Substitutions in a minibinder against a Moorena AAA-ATPase-like protein

The target is an AAA-ATPase-like domain-containing protein from an unclassified Moorena, possibly a single domain of it.

Target sequence: MELLTWPEIWRIHQTDPSQAVIVLLNCLSIHPFTGSGFWGKVLSLIKTKLDSNPGLQADIDGFLQDGKSTAEDFRKVLGKLGAHNKFLVLLADDYDAVFRTHETYTEADMEAFLSECRSVAYFAEERQYLSMIVTSSRQSQSL

Starting binder sequence: MSIKEQIAEALKEMLDRKKGKSPVLYYISLGNPIPKEILQALVDQYNEEHNEDFKLKDFDEFFEELLRQ

Folding the sequences together gives this model.
């Protein structure tokens, strides 16, 4: 069984506007920044877009219940979106917040979080239900 | 509103707050629903309409450079 390619997925989604779940997250709203805070906020925002699907909202509430949302919880939600013929467009604004380490978000925590984002977006099977765009003022030439 | 128009509206909301600041957009897009060419066209349209020069780059290159520091 092959996964749908991006041209086929795009053609399928172009005619039904309800298939796109579009979320704009301001990363500065996660204060202080933590990985679990990011995933919890993303799940909360996805939930707000799903008033037409209370069963899926309840599933998301389950992942939010302990306040320790994870990248795995996010992947499970992506899979559930796919099962309902939906996909997520995530716009993560002010992604620079991710790089601001502090007492409970160390450099190791930051590196783990960035690796989780990369893994979900590039390697997870659920990536077929995700398009992610971030903004940053950082340049690749920061010397 | 079409999917393309919904994405364009969200992108406009985000970029309006960044006018004159020259942020770089990074697409993390081996996730498949929205082709890179569509995202690039939407950024180009915004730039033309608002006289801006926002750049859309591959996040993987930037991400790996940041982790090396």
């Amino acid at each position: 069984m092959e996964l749908l390619t991006w041209p086929e997925i795009w053609r399928i989604h172009q005619t039904d506007p309800s298939q796109a779940v579009i979320v704009l997250l301001n990363c500065l709203s996660i204060h202080p920044f933590t990985g679990s805070g990011f995933w919890g906020k993303v799940l909360s925002l996805i939930k707000t877009k799903l008033d037409s699907n209370p069963g899926l909202q309840a599933d998301i509430d389950g992942f939010l219940q302990d306040g320790k949302s994870t990248a795995e919880d996010f992947r499970k939600v992506l899979g559930k979106l796919g099962a309902h013929n939906k996909f997520l467009v995530l716009l993560a604004d002010d992604y620079d917040a991710v790089f601001r380490t502090h007492e409970t978000y160390t450099e190791a925590d930051m590196e783990a979080f960035l690796s989780e984002c990369r893994s979900v977006a590039y390697f997870a099977e659920e990536r077929q239900y995700l398009s992610m765009i971030v903004t940053s003022s950082r340049q690749s030439q920061s010397l | 509103m079409s999917i393309k128009e919904q994405i364009a509206e969200a992108l406009k909301e985000m970029l309006d707050r960044k006018k004159g600041k020259s942020p770089v957009l990074y697409y993390i897009s081996l996730g498949n629903p929205i082709p890179k060419e569509i995202l690039q066209a939407l950024v180009d349209q915004y730039n033309e309409e608002h006289n801006e020069d926002f750049k859309l780059k591959d996040f993987d290159e930037f991400f790996e450079e940041l982790l090396r520091q």

Every structure and outcome described here reflects a computational prediction of the interface, and none is a laboratory measurement.

In the Asn32→Ser mutant, predicted recognition of the target is improved over the starting design. Asn32, in the loop after the binder's first strand, only grazes target Trp6, Arg127, Gln128 and Leu130, whereas serine forms a hydrogen bond to target Ser131. Binder Pro33 also comes to rest on Ser131, and binder Phe59 on target Ala121 and Tyr122. The short hydroxyl side chain appears to anchor the loop, and this mutant becomes the working design.

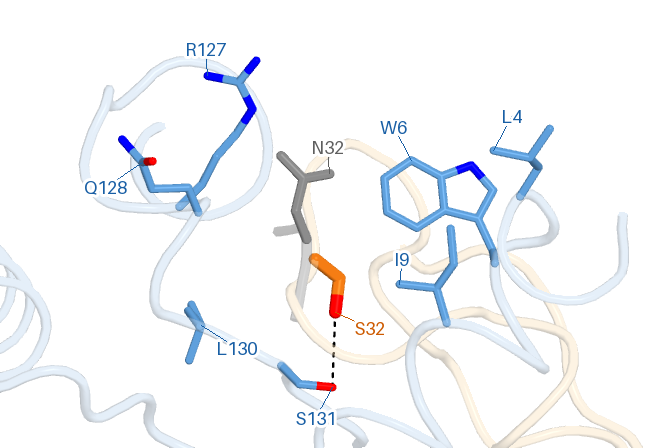
Asn32→Ser near target Trp6, Leu130 and Ser131, with the old side chain gray, the new one orange and target residues blue. Throughout, dashed lines are the polar contacts of just the one model drawn; a bond that most other predictions lack is treated as absent in the text.

It would seem that Gln6→Trp leaves predicted affinity far lower. Gln6, on the binder's first helix, hydrogen-bonds to the backbone of target Pro17 and lies against Ile22. With tryptophan, no reliable binding arrangement emerges, so its contacts cannot be described. The rigid indole may simply be too bulky here, and Gln6 stays.

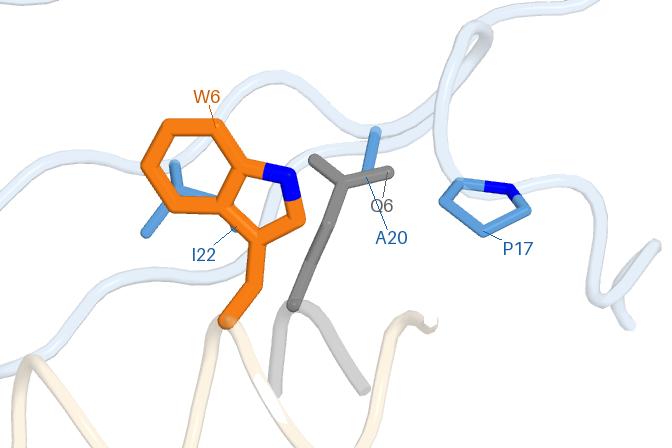
Gln6→Trp with target Pro17, Ala20 and Ile22.

If Glu64→Gln/Leu67→Ile were made, binding would probably be compromised. In the working design, both third-helix positions are peripheral: Glu64 has no persistent partner and Leu67 just brushes target Arg118. In the mutant, Gln64 brushes that arginine, Ile67 holds no lasting contact, and binder Pro33 leaves target Ser131. Removing a negative charge near Arg118 could matter, but these small changes explain little, and neither substitution is kept.

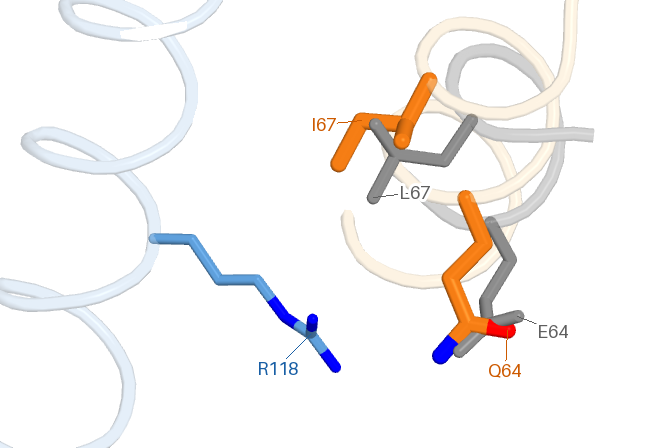
Glu64→Gln/Leu67→Ile beside target Arg118.

In terms of predicted binding, Ile28→Thr/Ile34→Val makes the binder superior to the working design. Both positions lie in the loop after the first strand. Thr28 gives up isoleucine's packing on target Tyr122 and Leu130, but retains contact with Ala121 and Met132 and the main-chain pairing with Met132, while adding a side-chain hydrogen bond to that residue's backbone. Val34 exchanges target Phe87 and Val89 for Trp10, stays against Ser131 and bonds to it through its own backbone. Smaller side chains may let the loop settle closer, though credit cannot be divided between them. Both are carried forward.

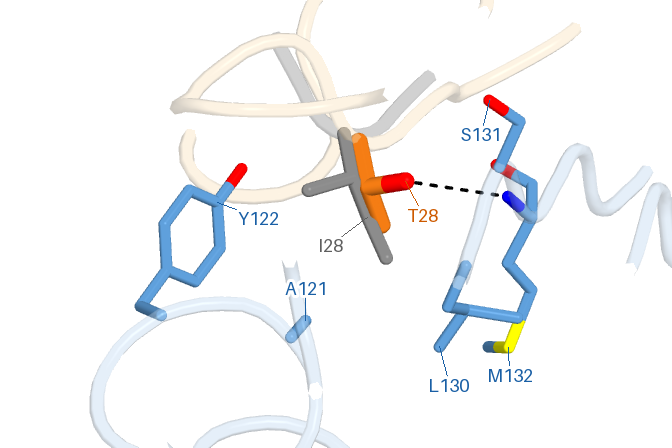
Ile28→Thr with target Ala121, Tyr122, Leu130 and Met132.

With Pro33→Ser/Phe62→Pro in place, the target is predicted to be engaged far worse than by the working design. Binder Pro33 nestles against target Phe87 and the stretch from Gln128 to Ser131, of which serine retains only Phe87. Binder Phe62 lies against target Tyr95, Phe99 and Ser136, and proline keeps none of these. Proline may also distort the third helix, since it lacks a backbone amide hydrogen. Either loss could be costly, and the pair is discarded.

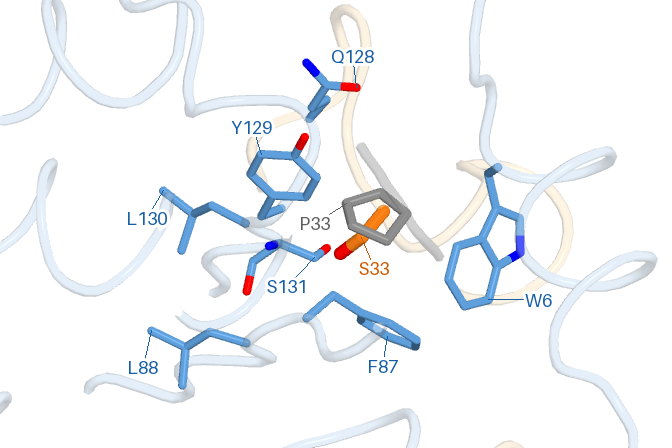
Pro33→Ser with target Phe87 and Gln128 through Ser131.

In the Tyr26→Phe mutant, modelled recognition is poorer than in the working design. Both rings, on the binder's first strand, lie against target Val134 and Ser136, and the backbone pairing with Val134 survives. Binder Phe63 and Leu66 even gain contacts, with target Cys117 and Leu114 respectively. The contacts therefore do not explain the decline, although it suggests that the hydroxyl is useful. Tyrosine is retained.

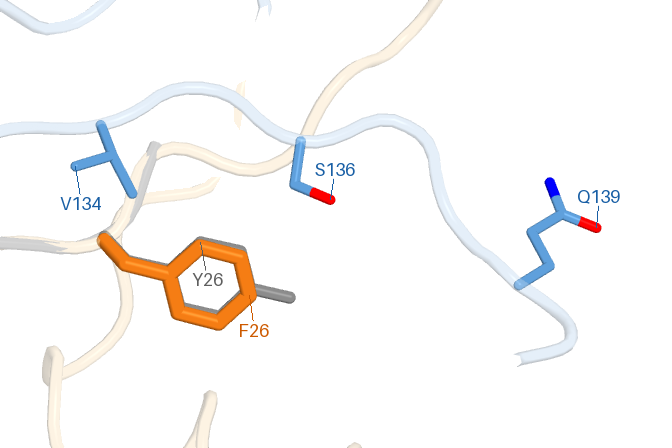
Tyr26→Phe with target Val134, Ser136 and Gln139.

Lys4→Ser/Lys18→Arg would seem to leave computed affinity much lower. On the binder's first helix, Lys4 scarcely reaches target Trp10, whereas serine hydrogen-bonds to it and touches Trp6. Lys18 forms salt bridges with target Asp93 and Asp94, but arginine keeps only the latter. Nearby contacts also rearrange: binder Ile3 leaves target Phe87 and binder Gln6 loses target Pro17 and Ile22, while binder Ile7, Pro33 and Pro35 find new partners. A displaced helix and weaker charge pairing may both contribute, and the working design is unchanged.

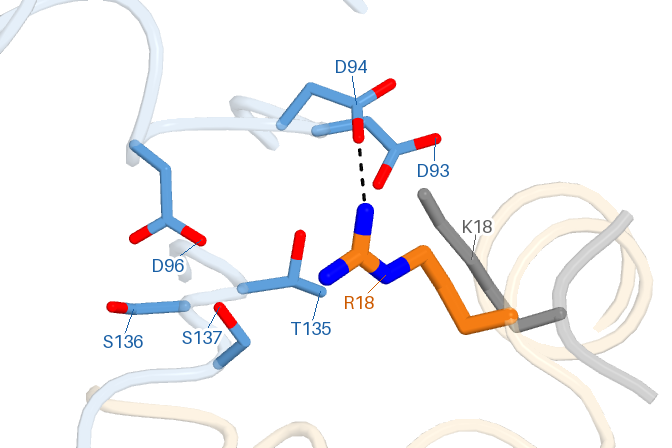
Lys18→Arg near target Asp93 and Asp94.

If Ser32→Val were made, binding would probably be weakened. Binder Ser32 now hydrogen-bonds to target Ser131 and the backbone of Leu130. Valine has no hydroxyl and only skims these residues, Trp6 and Arg127. Binder Thr28 gains target Tyr122, but binder Phe59 and Phe62 lose target Ala121 and Ser136, respectively. Together with the earlier asparagine, this suggests that the position needs a side chain both small and polar. Serine stays.

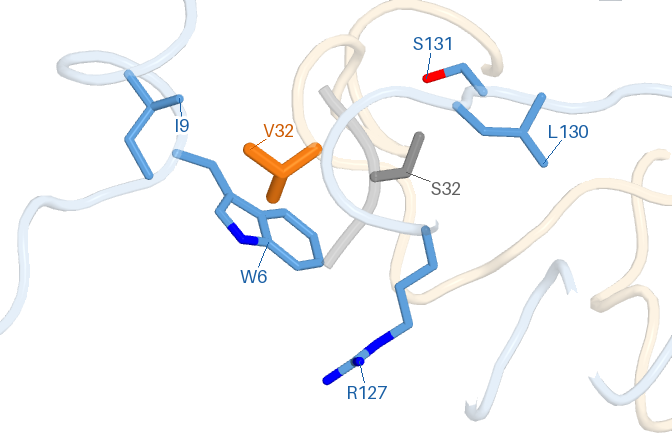
Ser32→Val with target Trp6, Arg127, Leu130 and Ser131.

As far as binding is concerned, Tyr26→Phe/Leu39→Ala presumably makes the binder inferior to the working design. Phe26 again preserves the contacts with target Val134 and Ser136. Leu39, on the binder's second helix, rests on target Ile133, which alanine appears too short to reach, and binder Phe62 loses target Ser136. Because Tyr26→Phe is unfavorable alone, the cost of shortening Leu39 remains uncertain. Neither substitution is adopted.

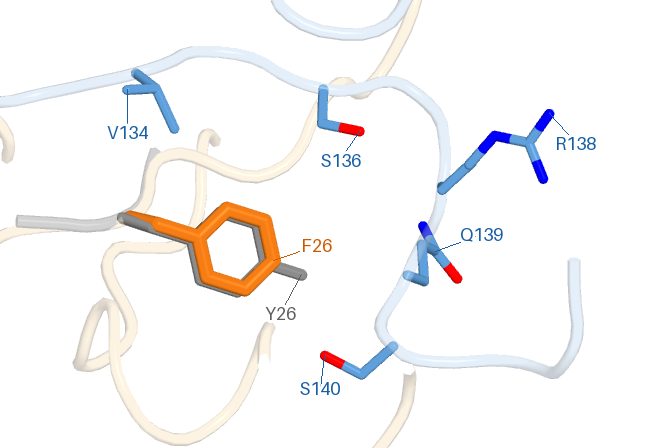
Tyr26→Phe, from the mutant that also carries Leu39→Ala, with target Val134, Ser136 and Gln139.

With Met14→Tyr/Val24→Arg in place, the target is expected to be engaged much less well. Met14 extends from the first helix across target Leu24, Leu91, Asp93 and Thr135. Tyrosine gains a hydrogen bond to Thr135 but abandons both leucines, while Arg24, on the first strand, keeps valine's backbone pairing with target Ser136. Binder Ile7 and Leu25 also lose target Val89 and Ile133, respectively. The loss of hydrophobic packing is a plausible cause, though the arginine may share responsibility, and the mutant is set aside.

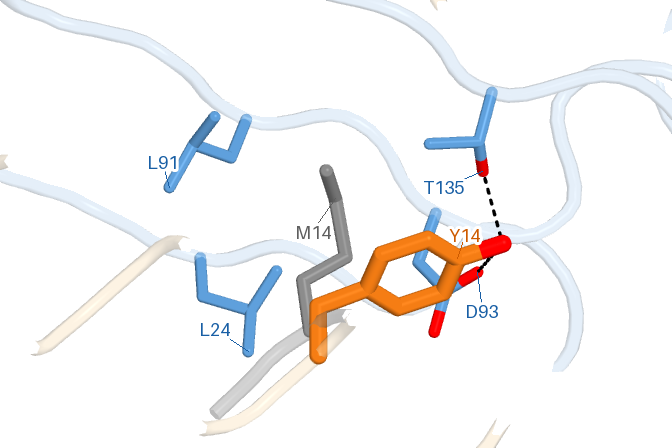
Met14→Tyr with target Leu24, Leu91, Asp93 and Thr135.

In the Ala10→Tyr/Pro35→Asp mutant, predicted recognition is far poorer than in the working design. Ala10, on the first helix, sits against target Leu91, whereas tyrosine reaches instead to Ile22 and Leu24 and hydrogen-bonds to Lys49. Loop residue Pro35 lies on target Trp10, a contact that aspartate does not sustain. Binder Tyr27 and Phe59 lose target Ile133 and Ala121, respectively. A large ring in a tight space, a charge beside an aromatic surface, or both could be responsible. Neither is retained.

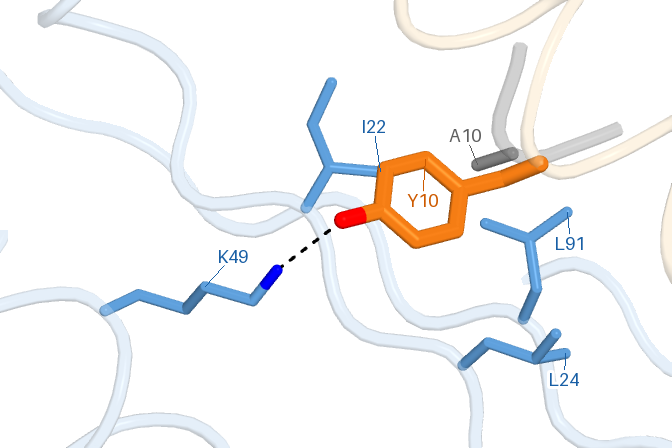
Ala10→Tyr with target Ile22, Leu24, Lys49 and Leu91.

It would seem that Met1→Gln leaves predicted affinity about where it was. Either residue at the binder's amino terminus makes only glancing contact with target Pro17, so the position probably contributes little. The working design keeps methionine.

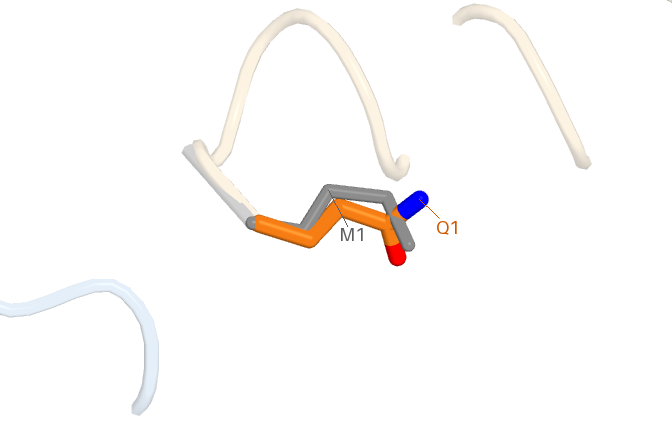
Met1→Gln, with no target residue close enough to be drawn.

If Lys4→Thr were made, binding would probably be impaired. Like serine before it, threonine replaces a marginal contact with a hydrogen bond to target Trp10 and packing on Trp6. Binder Pro33 gains a bond to target Thr15, and binder Pro35 reaches target Ile9 and His13. However, binder Ile3 loses target Trp10 and Phe87, and binder Gln6 loses its bond to target Pro17. The new contacts may come at the expense of the first helix's seating, and Lys4 stays.

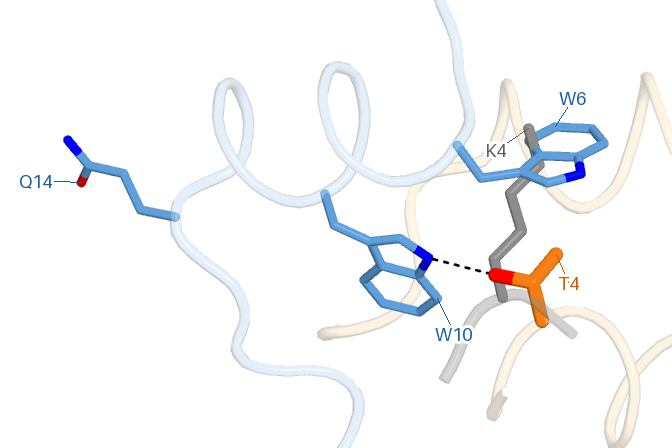
Lys4→Thr with target Trp6, Trp10 and Gln14.

For binding purposes, Val34→Leu/Phe63→Met presumably puts the binder on par with the working design. Leu34 keeps target Trp10 and the backbone bond to Ser131, though it no longer packs against that serine. On the third helix, Met63 covers target Leu114 and Arg118 as phenylalanine does. Some contacts shift much as in the Lys4 mutants, with binder Ile3 leaving target Phe87 and binder Gln6 releasing target Pro17, so that shift alone need not be harmful. The pair appears tolerated but is not carried forward.

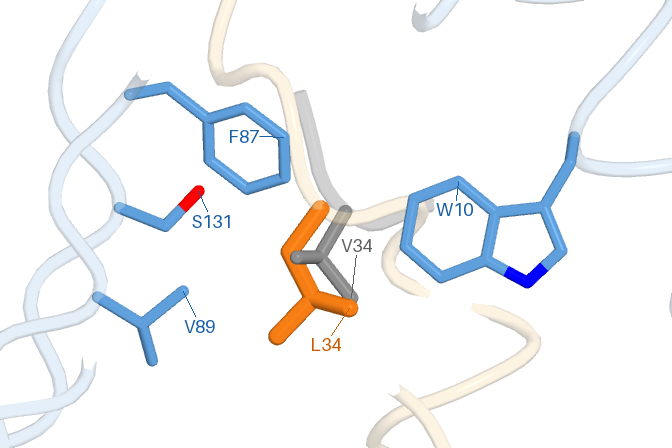
Val34→Leu with target Trp10, Phe87, Val89 and Ser131.

With Lys18→Gln/Tyr27→Ala in place, the target is predicted to be engaged better than by the working design. Gln18 replaces lysine's salt bridges to target Asp93 and Asp94 with hydrogen bonds, and neighboring binder Arg17 adds a salt bridge to Asp94. On the first strand, Ala27 still touches target Ile133, suggesting that the tyrosine ring is dispensable. Binder Pro23 and Phe63 gain target Thr135 and Cys117, respectively, while binder Leu30 leaves target Tyr122. Glutamine may allow Arg17 better access to the aspartates, but its effect is not isolated. Both substitutions enter the working design.

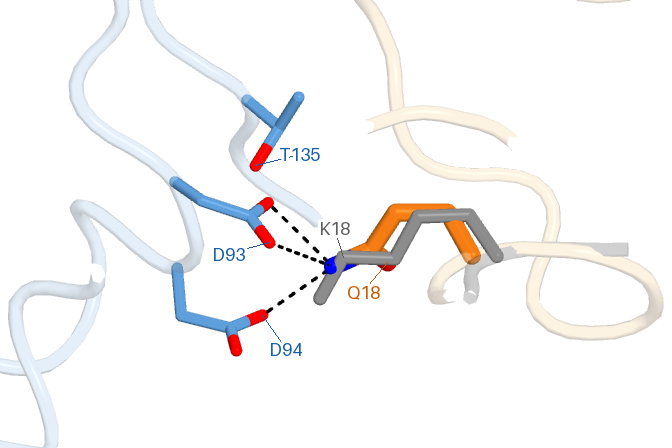
Lys18→Gln with target Asp93, Asp94 and Thr135.

In the Ile3→Leu/Tyr26→Arg mutant, computed recognition is poorer than in the working design. Near the start of the first helix, Leu3 keeps target Ala20 and Phe87 but trades Trp10 and Pro17 for Gln14. Arg26 preserves the backbone pairing with target Val134, yet loses tyrosine's packing on Val134 and Ser136 and the hydrogen bond it now makes to Gln139. Binder Thr28 and Ser32 gain some packing, but Ile7 loses target Val89 and Arg17 loses both aspartates. The result fits a preference for tyrosine at position 26 without isolating it, and the pair is dropped.

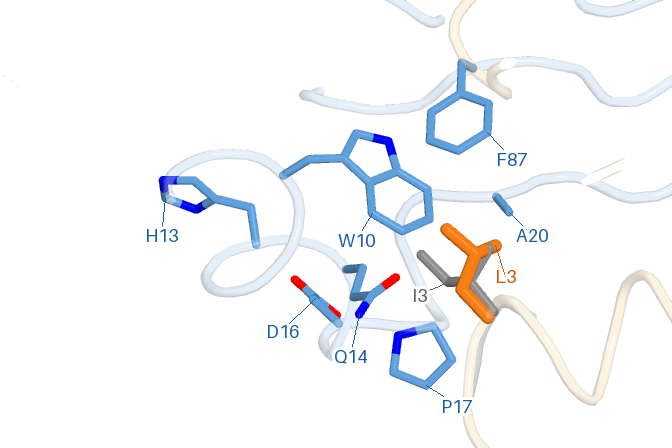
Ile3→Leu with target Trp10, Gln14, Pro17, Ala20 and Phe87.

Gln6→Met would seem to leave expected affinity essentially unchanged. Methionine cannot make glutamine's hydrogen bond to the backbone of target Pro17, but it lies against both Pro17 and Ile22. Considered alongside tryptophan, this suggests that a slender, flexible side chain matters more here than the bond itself. Gln6 is retained.

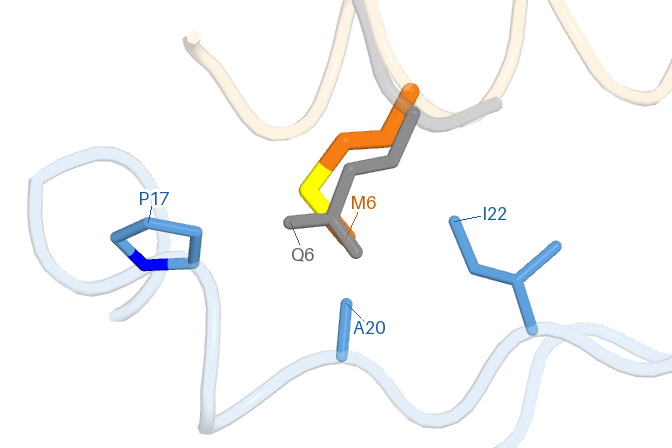
Gln6→Met with target Pro17, Ala20 and Ile22.

The best design overall carries Lys18→Gln/Tyr27→Ala/Ile28→Thr/Asn32→Ser/Ile34→Val. Its interface is modelled with confidence, and its predicted binding is far better than that of the starting design.

Final binder sequence: MSIKEQIAEALKEMLDRQKGKSPVLYATSLGSPVPKEILQALVDQYNEEHNEDFKLKDFDEFFEELLRQ

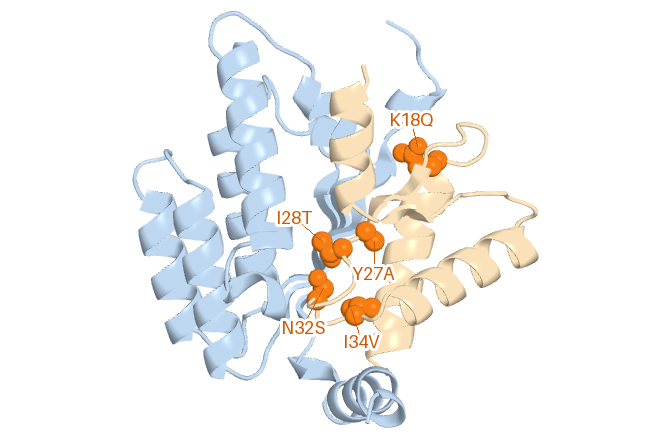
The whole final complex, with the target pale blue, the binder pale orange and side chains that differ from the start as orange spheres.

The predictions favor a binder whose backbone, at positions 24, 26 and 28, pairs with target Ser136, Val134 and Met132, with hydrophobic packing on either side. On the first helix, this means Ile3 near target Trp10 and Phe87, a small residue at position 10 and flexible Met14 against target Leu91, and Arg17 with Gln18 facing target Asp93 and Asp94. On the third helix, Phe59 and Phe62 meet the target surface around Tyr95, a hydrophobic residue at position 63 covers target Leu114, and Asp60 and Glu64 pair with target Arg118. Along the strand and loop, the favored residues are tyrosine at 26, serine at 32 for hydrogen bonding near target Leu130 and Ser131, and prolines at 33 and 35 against target Phe87 and Trp10. Smaller residues at 27, 28 and 34 also fare well, although the evidence comes from paired substitutions.

The predictions disfavor tryptophan at binder position 6, threonine at 4, phenylalanine at 26 and valine at 32. On the weaker evidence of double mutants, they also argue against large rings at 10 or 14, a charge at 35 and proline within the third helix. Throughout, an added hydrogen bond appears worthwhile chiefly when the surrounding packing survives.